Biochemist: The target is the tetrapyrrole biosynthesis uroporphyrinogen III synthase domain-containing protein from Vulcanisaeta.

Its sequence: MTKVLILRARDKIKPIQVRGIDIVQIPVIYTVPNEEAINTISLAGVDYVIVMSSMVVKYLGDKLKTELGDNTRLIGVGPATCEAIRRLGLNCEMPSEYSSYGVVEHMRNVKGGKVVILRSSKGSDYVRTELSRLGFNVNEYGVYDVMVDPIASRIACGLVDFVDFVVFMSPMTYEAVSNCARDALGNRVVVAIGRTTAMRLLRDGIRALAPHEYTQDGVLGLINQLTTSSESPD

The starting minibinder: KFEKYPKKLKDLLKKYGIPPEFFFKPYSIEFVKIFFRQAYKIIDQFAKKGEFGLSEDKAKEFMKGFSDIVDEVEKD

Modelled complex:
Amino acid sequence: MTKVLILRARDKIKPIQVRGIDIVQIPVIYTVPNEEAINTISLAGVDYVIVMSSMVVKYLGDKLKTELGDNTRLIGVGPATCEAIRRLGLNCEMPSEYSSYGVVEHMRNVKGGKVVILRSSKGSDYVRTELSRLGFNVNEYGVYDVMVDPIASRIACGLVDFVDFVVFMSPMTYEAVSNCARDALGNRVVVAIGRTTAMRLLRDGIRALAPHEYTQDGVLGLINQLTTSSESPD
Amino acid sequence: KFEKYPKKLKDLLKKYGIPPEFFFKPYSIEFVKIFFRQAYKIIDQFAKKGEFGLSEDKAKEFMKGFSDIVDEVEKD
């Protein structure tokens, strides 16, 4: 029976059932709301609000529902984020690629204006920097912090040698285990959710496969294809 | 068969400060044994360092609690 280890955020753990596959999800990271930032965020008079994760909707959904102007456009980084926004009764635009790069490319096609970026407190400043370079008036807020669970992360490291596939659902899920899993990962099929996570892994010399669509279904489809092939994945 | 015990496994993890979100679905008994063996090794390592509120007694109780659940499953 194929064994799959999925590393993801605690708040994103959900039931997964796939015939012929044993799946263990380990919440190697979790989020903590940044209440000070949440209380100071103002969405009044903003032309564009960019939402970089569904976790923003979890912590800021009430402001999104109550403070947007009639003409303010919401951009979600991908399908899970836009689904969360639409459950609030709001419209959501989405880039063709579900990444920071895709968000910037989406914004090249709109009028200039005032932009608020809502994200985690950690990570690259690429979106803020590129939109500022494009002439937008940009404010960026860290709505939540991403924390490593040290016990869960060490347990994940110990499981790598016992599975066929290791899946990283974000760059931070790899960073949580990089110190203890790097050598063991060389002997496993590594799958990244998308380009940003694959590039983070490659920086440490780990080649990862990525699905065409940067979603959980895309990952599961890729694993299913690999388990029905006569060739070893590379 | 192991699907009868996902609550017991979650409760055991929660009792010893391990996130119970690991176990939303029943797994094969062999994979669960591998998981708990690795979890015990890590808990024991932290307990010996006195980290995260873990002790060697907690590590032993965790492993005994798991062994009891496995024994119940294997009787079926």

Every structure and binding outcome here is computed, and none is measured.

How would binding shift if the binder took on Ile43Phe?

Structural biologist: It would probably strengthen greatly, so Phe43 is carried forward. In the binder's second helix, Ile43 makes no lasting contact, whereas phenylalanine reaches the target's hydrophobic Ile151 and Ile155. The binder also repositions, and its Phe23 gains a backbone hydrogen bond with target Gln25.

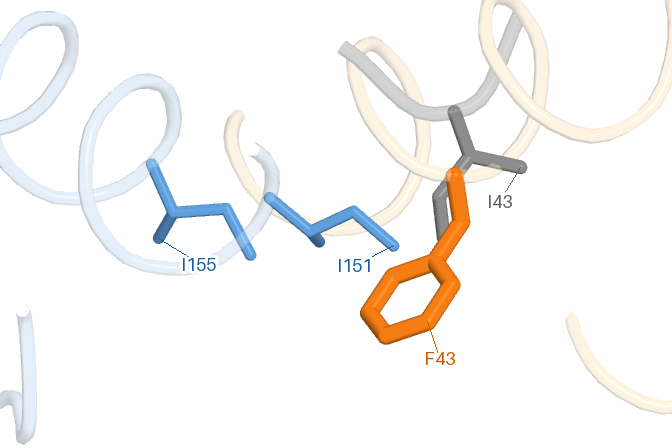
Ile43Phe, with the old side chain gray, the new one orange, and target Ile151 and Ile155 blue. These views use one predicted model apiece and draw its polar contacts as dashes; the discussion ignores those that don't recur across predictions.

Biochemist: Is Phe31Ile affinity-enhancing, affinity-reducing or neutral against the best design so far?

Structural biologist: Strongly affinity-reducing, by prediction. Binder Phe31, in the same helix, nestles among target Lys3, Asp22, Val24 and Val163. With isoleucine, no reliable binding arrangement emerges, suggesting that this site needs a broad ring.

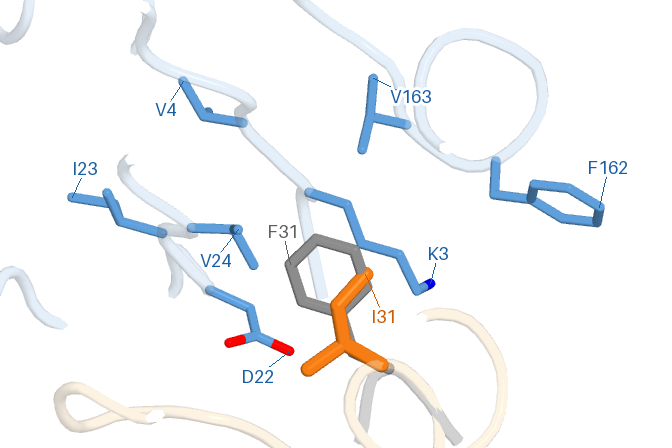
Phe31Ile beside target Lys3, Asp22, Val24 and Val163.

Biochemist: Should Phe46Ile be avoided?

Structural biologist: Yes, predicted binding drops. Farther along that helix, Phe46 spans target Pro150, Ile151 and Arg154. Isoleucine keeps only Ile151, presumably for lack of reach.

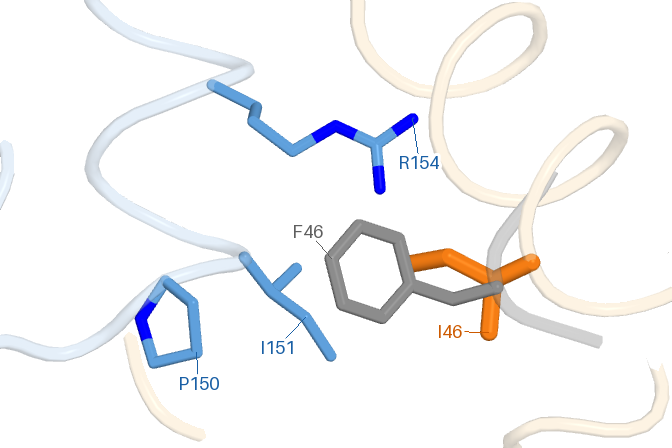
Phe46Ile with target Pro150, Ile151 and Arg154.

Biochemist: Your verdict on Ile34Asp: tighter, looser or the same?

Structural biologist: Far looser in the prediction. The binder's helical Ile34 rests against target Phe162, and the aspartate variant has no dependable placement. Burying a charge against that ring is probably costly.

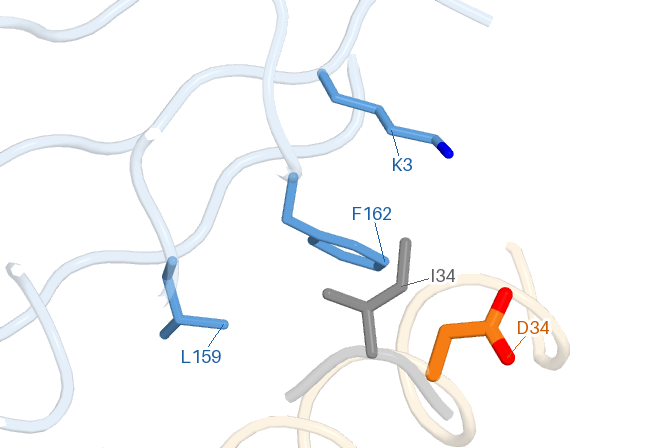
Ile34Asp near target Lys3, Leu159 and Phe162.

Biochemist: What would Phe23Ala do to binding?

Structural biologist: It would probably strengthen it, making this the best design so far. This binder loop residue gives up target Ile13 and Pro15 but keeps its backbone hydrogen bond with Gln25, while binder Glu21 gains contact with target Arg10. The backbone seems to matter here, and removing the ring may help the loop settle.

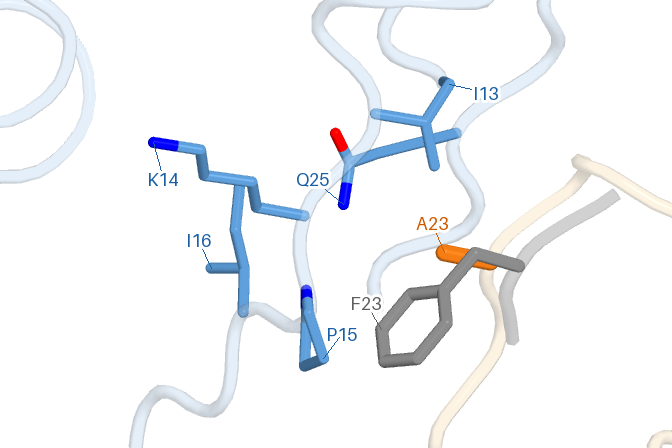
Phe23Ala with target Ile13, Pro15 and Gln25.

Biochemist: How would you categorise Phe24Val together with Tyr27Asn?

Structural biologist: As likely affinity-reducing. In the binder's loop, valine preserves Phe24's contact with target Val24. Asparagine keeps a backbone hydrogen bond to target Asp22 but loses Tyr27's spread over target Met1, Gln17, Val18, Arg19 and Ile21. That loss is suspect, though this pair cannot separate the effects.

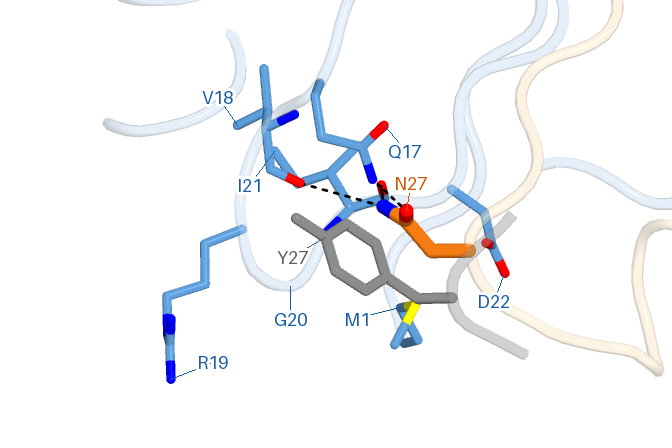
Tyr27Asn near target Met1, Gln17, Val18, Arg19 and Ile21.

Biochemist: Is Tyr27Asn alone one to avoid?

Structural biologist: Yes, modelled binding falls. Asparagine adds hydrogen bonds to target Gln17 and the Ile21 backbone, but these apparently cannot replace the ring's broad packing.

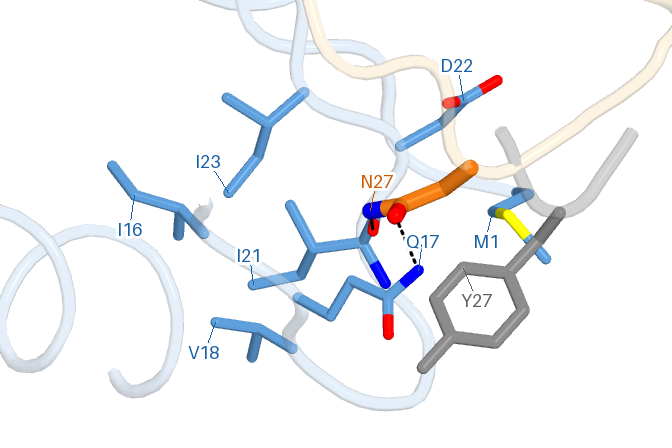
Tyr27Asn beside target Gln17, Ile21 and Asp22.

Biochemist: Tighter, looser or the same for Ile34Tyr with Phe52Val?

Structural biologist: Predicted to be much looser. Beforehand, binder Ile34 meets target Phe162, and Phe52, in a binder loop, meets target Ile151. The variant cannot be placed with confidence, so its contacts offer no explanation, and neither mutation can be singled out.

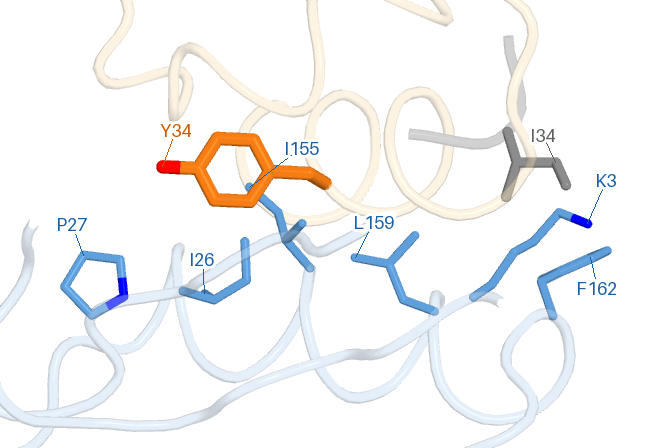
Ile34Tyr, laid onto the earlier design's pose, near target Lys3, Leu159 and Phe162.

Biochemist: How would binding respond to Tyr27Ile plus Phe31Tyr?

Structural biologist: It would likely weaken. Binder Tyr31 retains phenylalanine's partners and adds a hydrogen bond to the target's Val4 backbone. Binder Ile27, however, loses target Gln17, Val18, Arg19 and Ile21. That resembles the asparagine result, although either mutation could contribute.

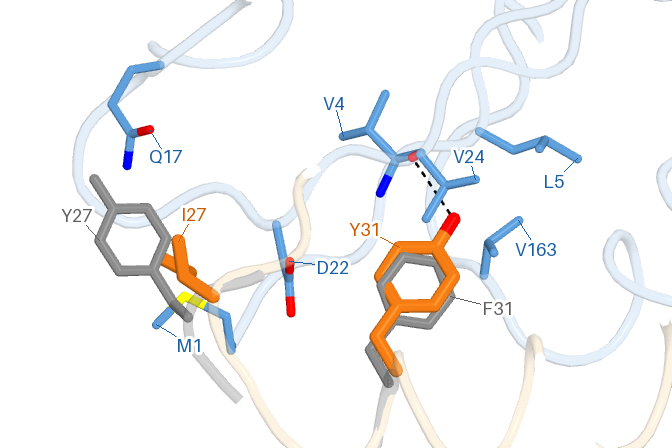
Phe31Tyr and Tyr27Ile with target Met1, Val4, Asp22 and Val24.

Biochemist: Does Gln38Lys count as enhancing, reducing or neutral?

Structural biologist: Reducing, for predicted affinity. On the binder's second helix, Gln38 lies against target Gly158 and Leu159, and lysine trades Leu159 for Phe162. The salt bridge from binder Glu30 to target Lys3 also disappears, perhaps disturbed by the added positive charge.

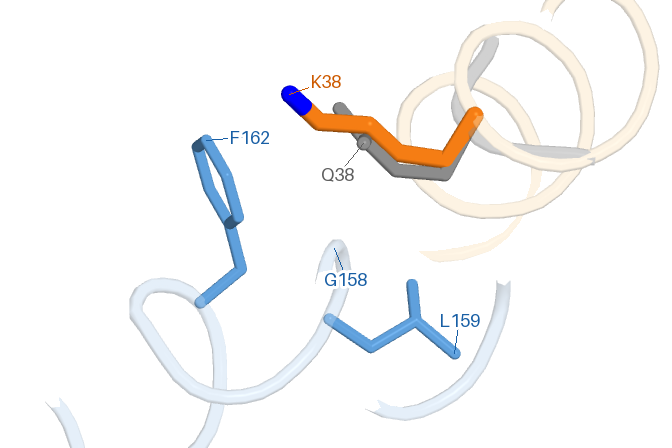
Gln38Lys with target Gly158, Leu159 and Phe162.

Biochemist: Should a designer avoid Glu30Trp?

Structural biologist: Yes, binding is expected to drop. Tryptophan at this helical position still touches target Lys3 and adds Phe162, but cannot form glutamate's salt bridge. The extra surface seems a poor exchange for the charge pair.

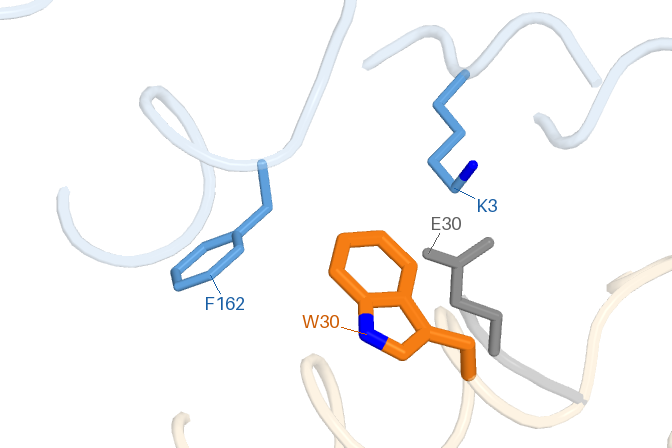
Glu30Trp beside target Lys3 and Phe162.

Biochemist: What is the verdict on Gln38Ser?

Structural biologist: Much looser, as modelled. Serine only grazes target Gly158 and Leu159, where glutamine sits snugly, so it is probably too short. Binder Tyr27 also loses target Arg19, and binder Ile42 loses target Ile151.

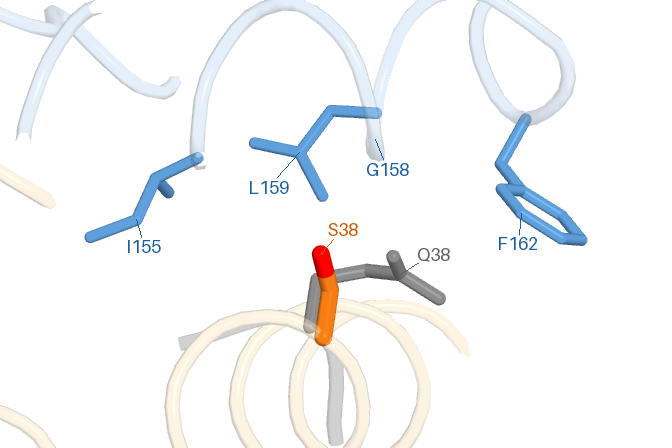
Gln38Ser near target Ile155, Gly158 and Leu159.

Biochemist: How would binding change with Pro20Phe and Phe52Leu?

Structural biologist: It would probably strengthen, and both join the best design so far. In the binder's loop, Pro20 has no consistent partner, while phenylalanine covers a hydrophobic patch of target Ile26, Pro27, Ala152 and Ile155. Binder Leu52 merely brushes target Ile151, which Phe52 contacts more fully. The new ring is a plausible cause, but no variant isolates it.

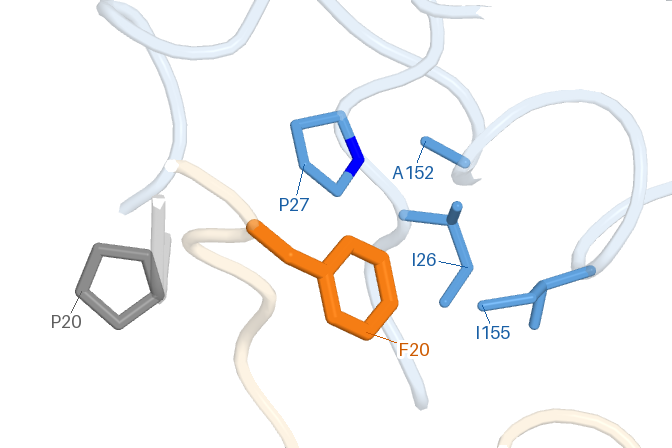
Pro20Phe with target Ile26, Pro27, Ala152 and Ile155.

Biochemist: Which category does Phe35Lys fall into?

Structural biologist: Sharply affinity-reducing, the prediction says. Phe35, on the binder's second helix, leans on target Val24, and lysine leaves no trustworthy complex. A charge probably fits badly on that nonpolar surface.

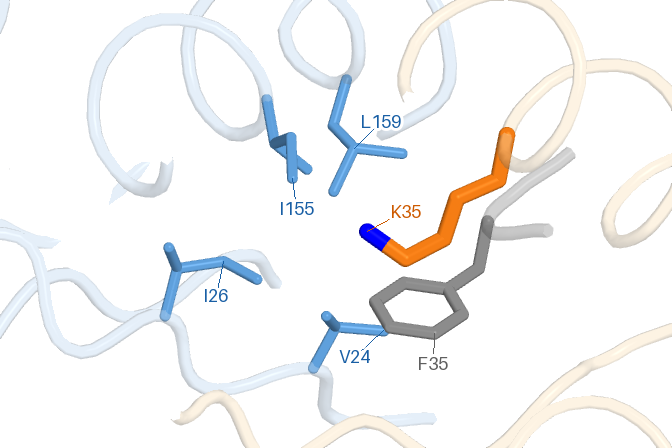
Phe35Lys near target Val24, Ile26, Ile155 and Leu159.

Biochemist: Should Glu3Asn with Ile34Trp be avoided?

Structural biologist: Yes, computed binding declines. In the binder's first helix, Glu3 skims target Gln17, and asparagine has no stable contact. Binder Trp34 keeps target Phe162 and adds a hydrogen bond to the Gly158 backbone, while the binder's loop contacts rearrange. Bulk might be responsible, but the contacts don't settle it.

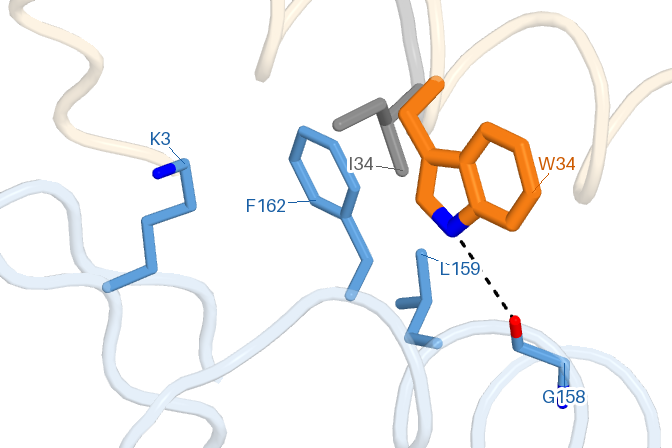
Ile34Trp beside target Gly158, Leu159 and Phe162.

Biochemist: Is binding tighter, looser or the same with Gln38His?

Structural biologist: About the same by prediction, so Gln38 stays. Histidine keeps target Gly158 and Leu159 and adds Phe162. Longer than serine and, unlike lysine, mostly uncharged, it seems a fair substitute for glutamine.

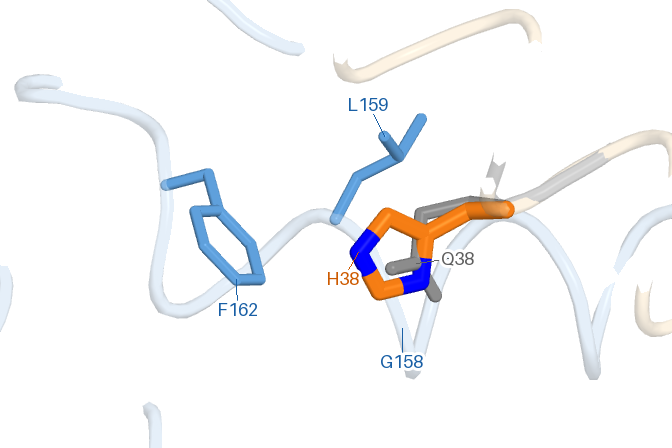
Gln38His with target Gly158, Leu159 and Phe162.

Biochemist: How would Phe22Arg with Phe43Leu shift binding?

Structural biologist: It would likely weaken greatly. Binder loop residue Phe22 lightly touches target Ile13, Gln25, Ile26 and Pro27, and arginine grazes only Gln25. Binder Leu43 loses target Ile155 and scarcely reaches Ile151. That fits the earlier gain from Phe43, though arginine may also hurt.

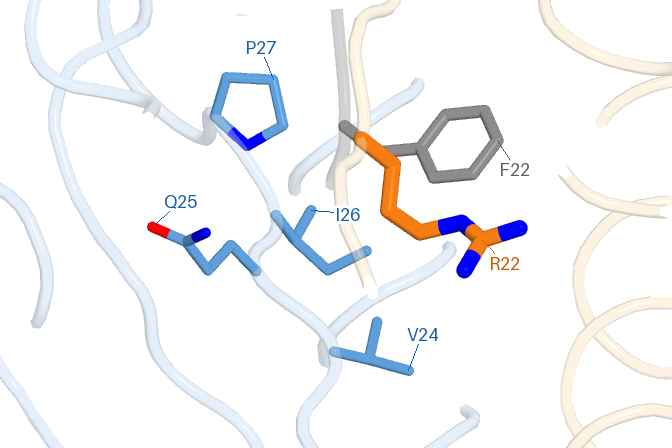
Phe22Arg near target Gln25, Ile26 and Pro27.

Biochemist: Which design is best overall?

Structural biologist: The one carrying Pro20Phe, Phe23Ala, Ile43Phe and Phe52Leu. It has a confidently modelled interface and is predicted to bind far better than the start.

Its sequence: KFEKYPKKLKDLLKKYGIPFEFAFKPYSIEFVKIFFRQAYKIFDQFAKKGELGLSEDKAKEFMKGFSDIVDEVEKD

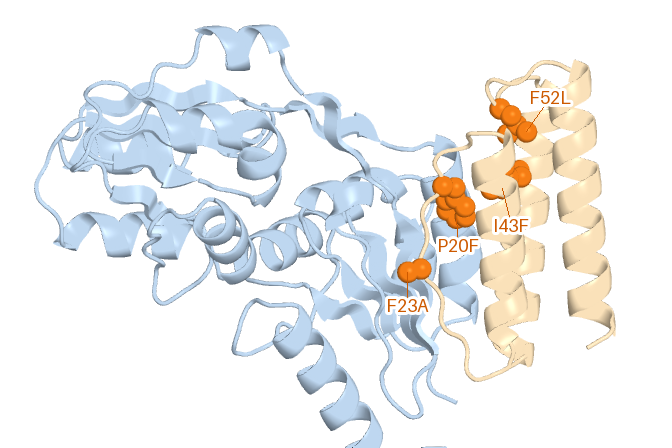
The final complex, with the target pale blue, the binder pale orange and side chains that differ from the start as orange spheres.

Biochemist: What does this target want from a binder?

Structural biologist: The predictions favor broad hydrophobic coverage from a loop and the helix after it. On the binder's helix, that means Phe43 and Phe46 around target Ile151, Phe31 and Phe35 around target Val24, and a compact, nonpolar Ile34 against target Phe162. Binder Glu30 supplies a charge partner for target Lys3, and position 38 suits glutamine or histidine.

In the binder's loop, they favor Tyr27's wide ring, a small residue at 23 whose backbone pairs with target Gln25, and probably Phe20 on the patch around target Ile26. They argue against shrinking the rings at 27, 31 or 46, putting aspartate at 34 or lysine at 35, using serine or lysine at 38, and trading the salt bridge at 30 for bulk.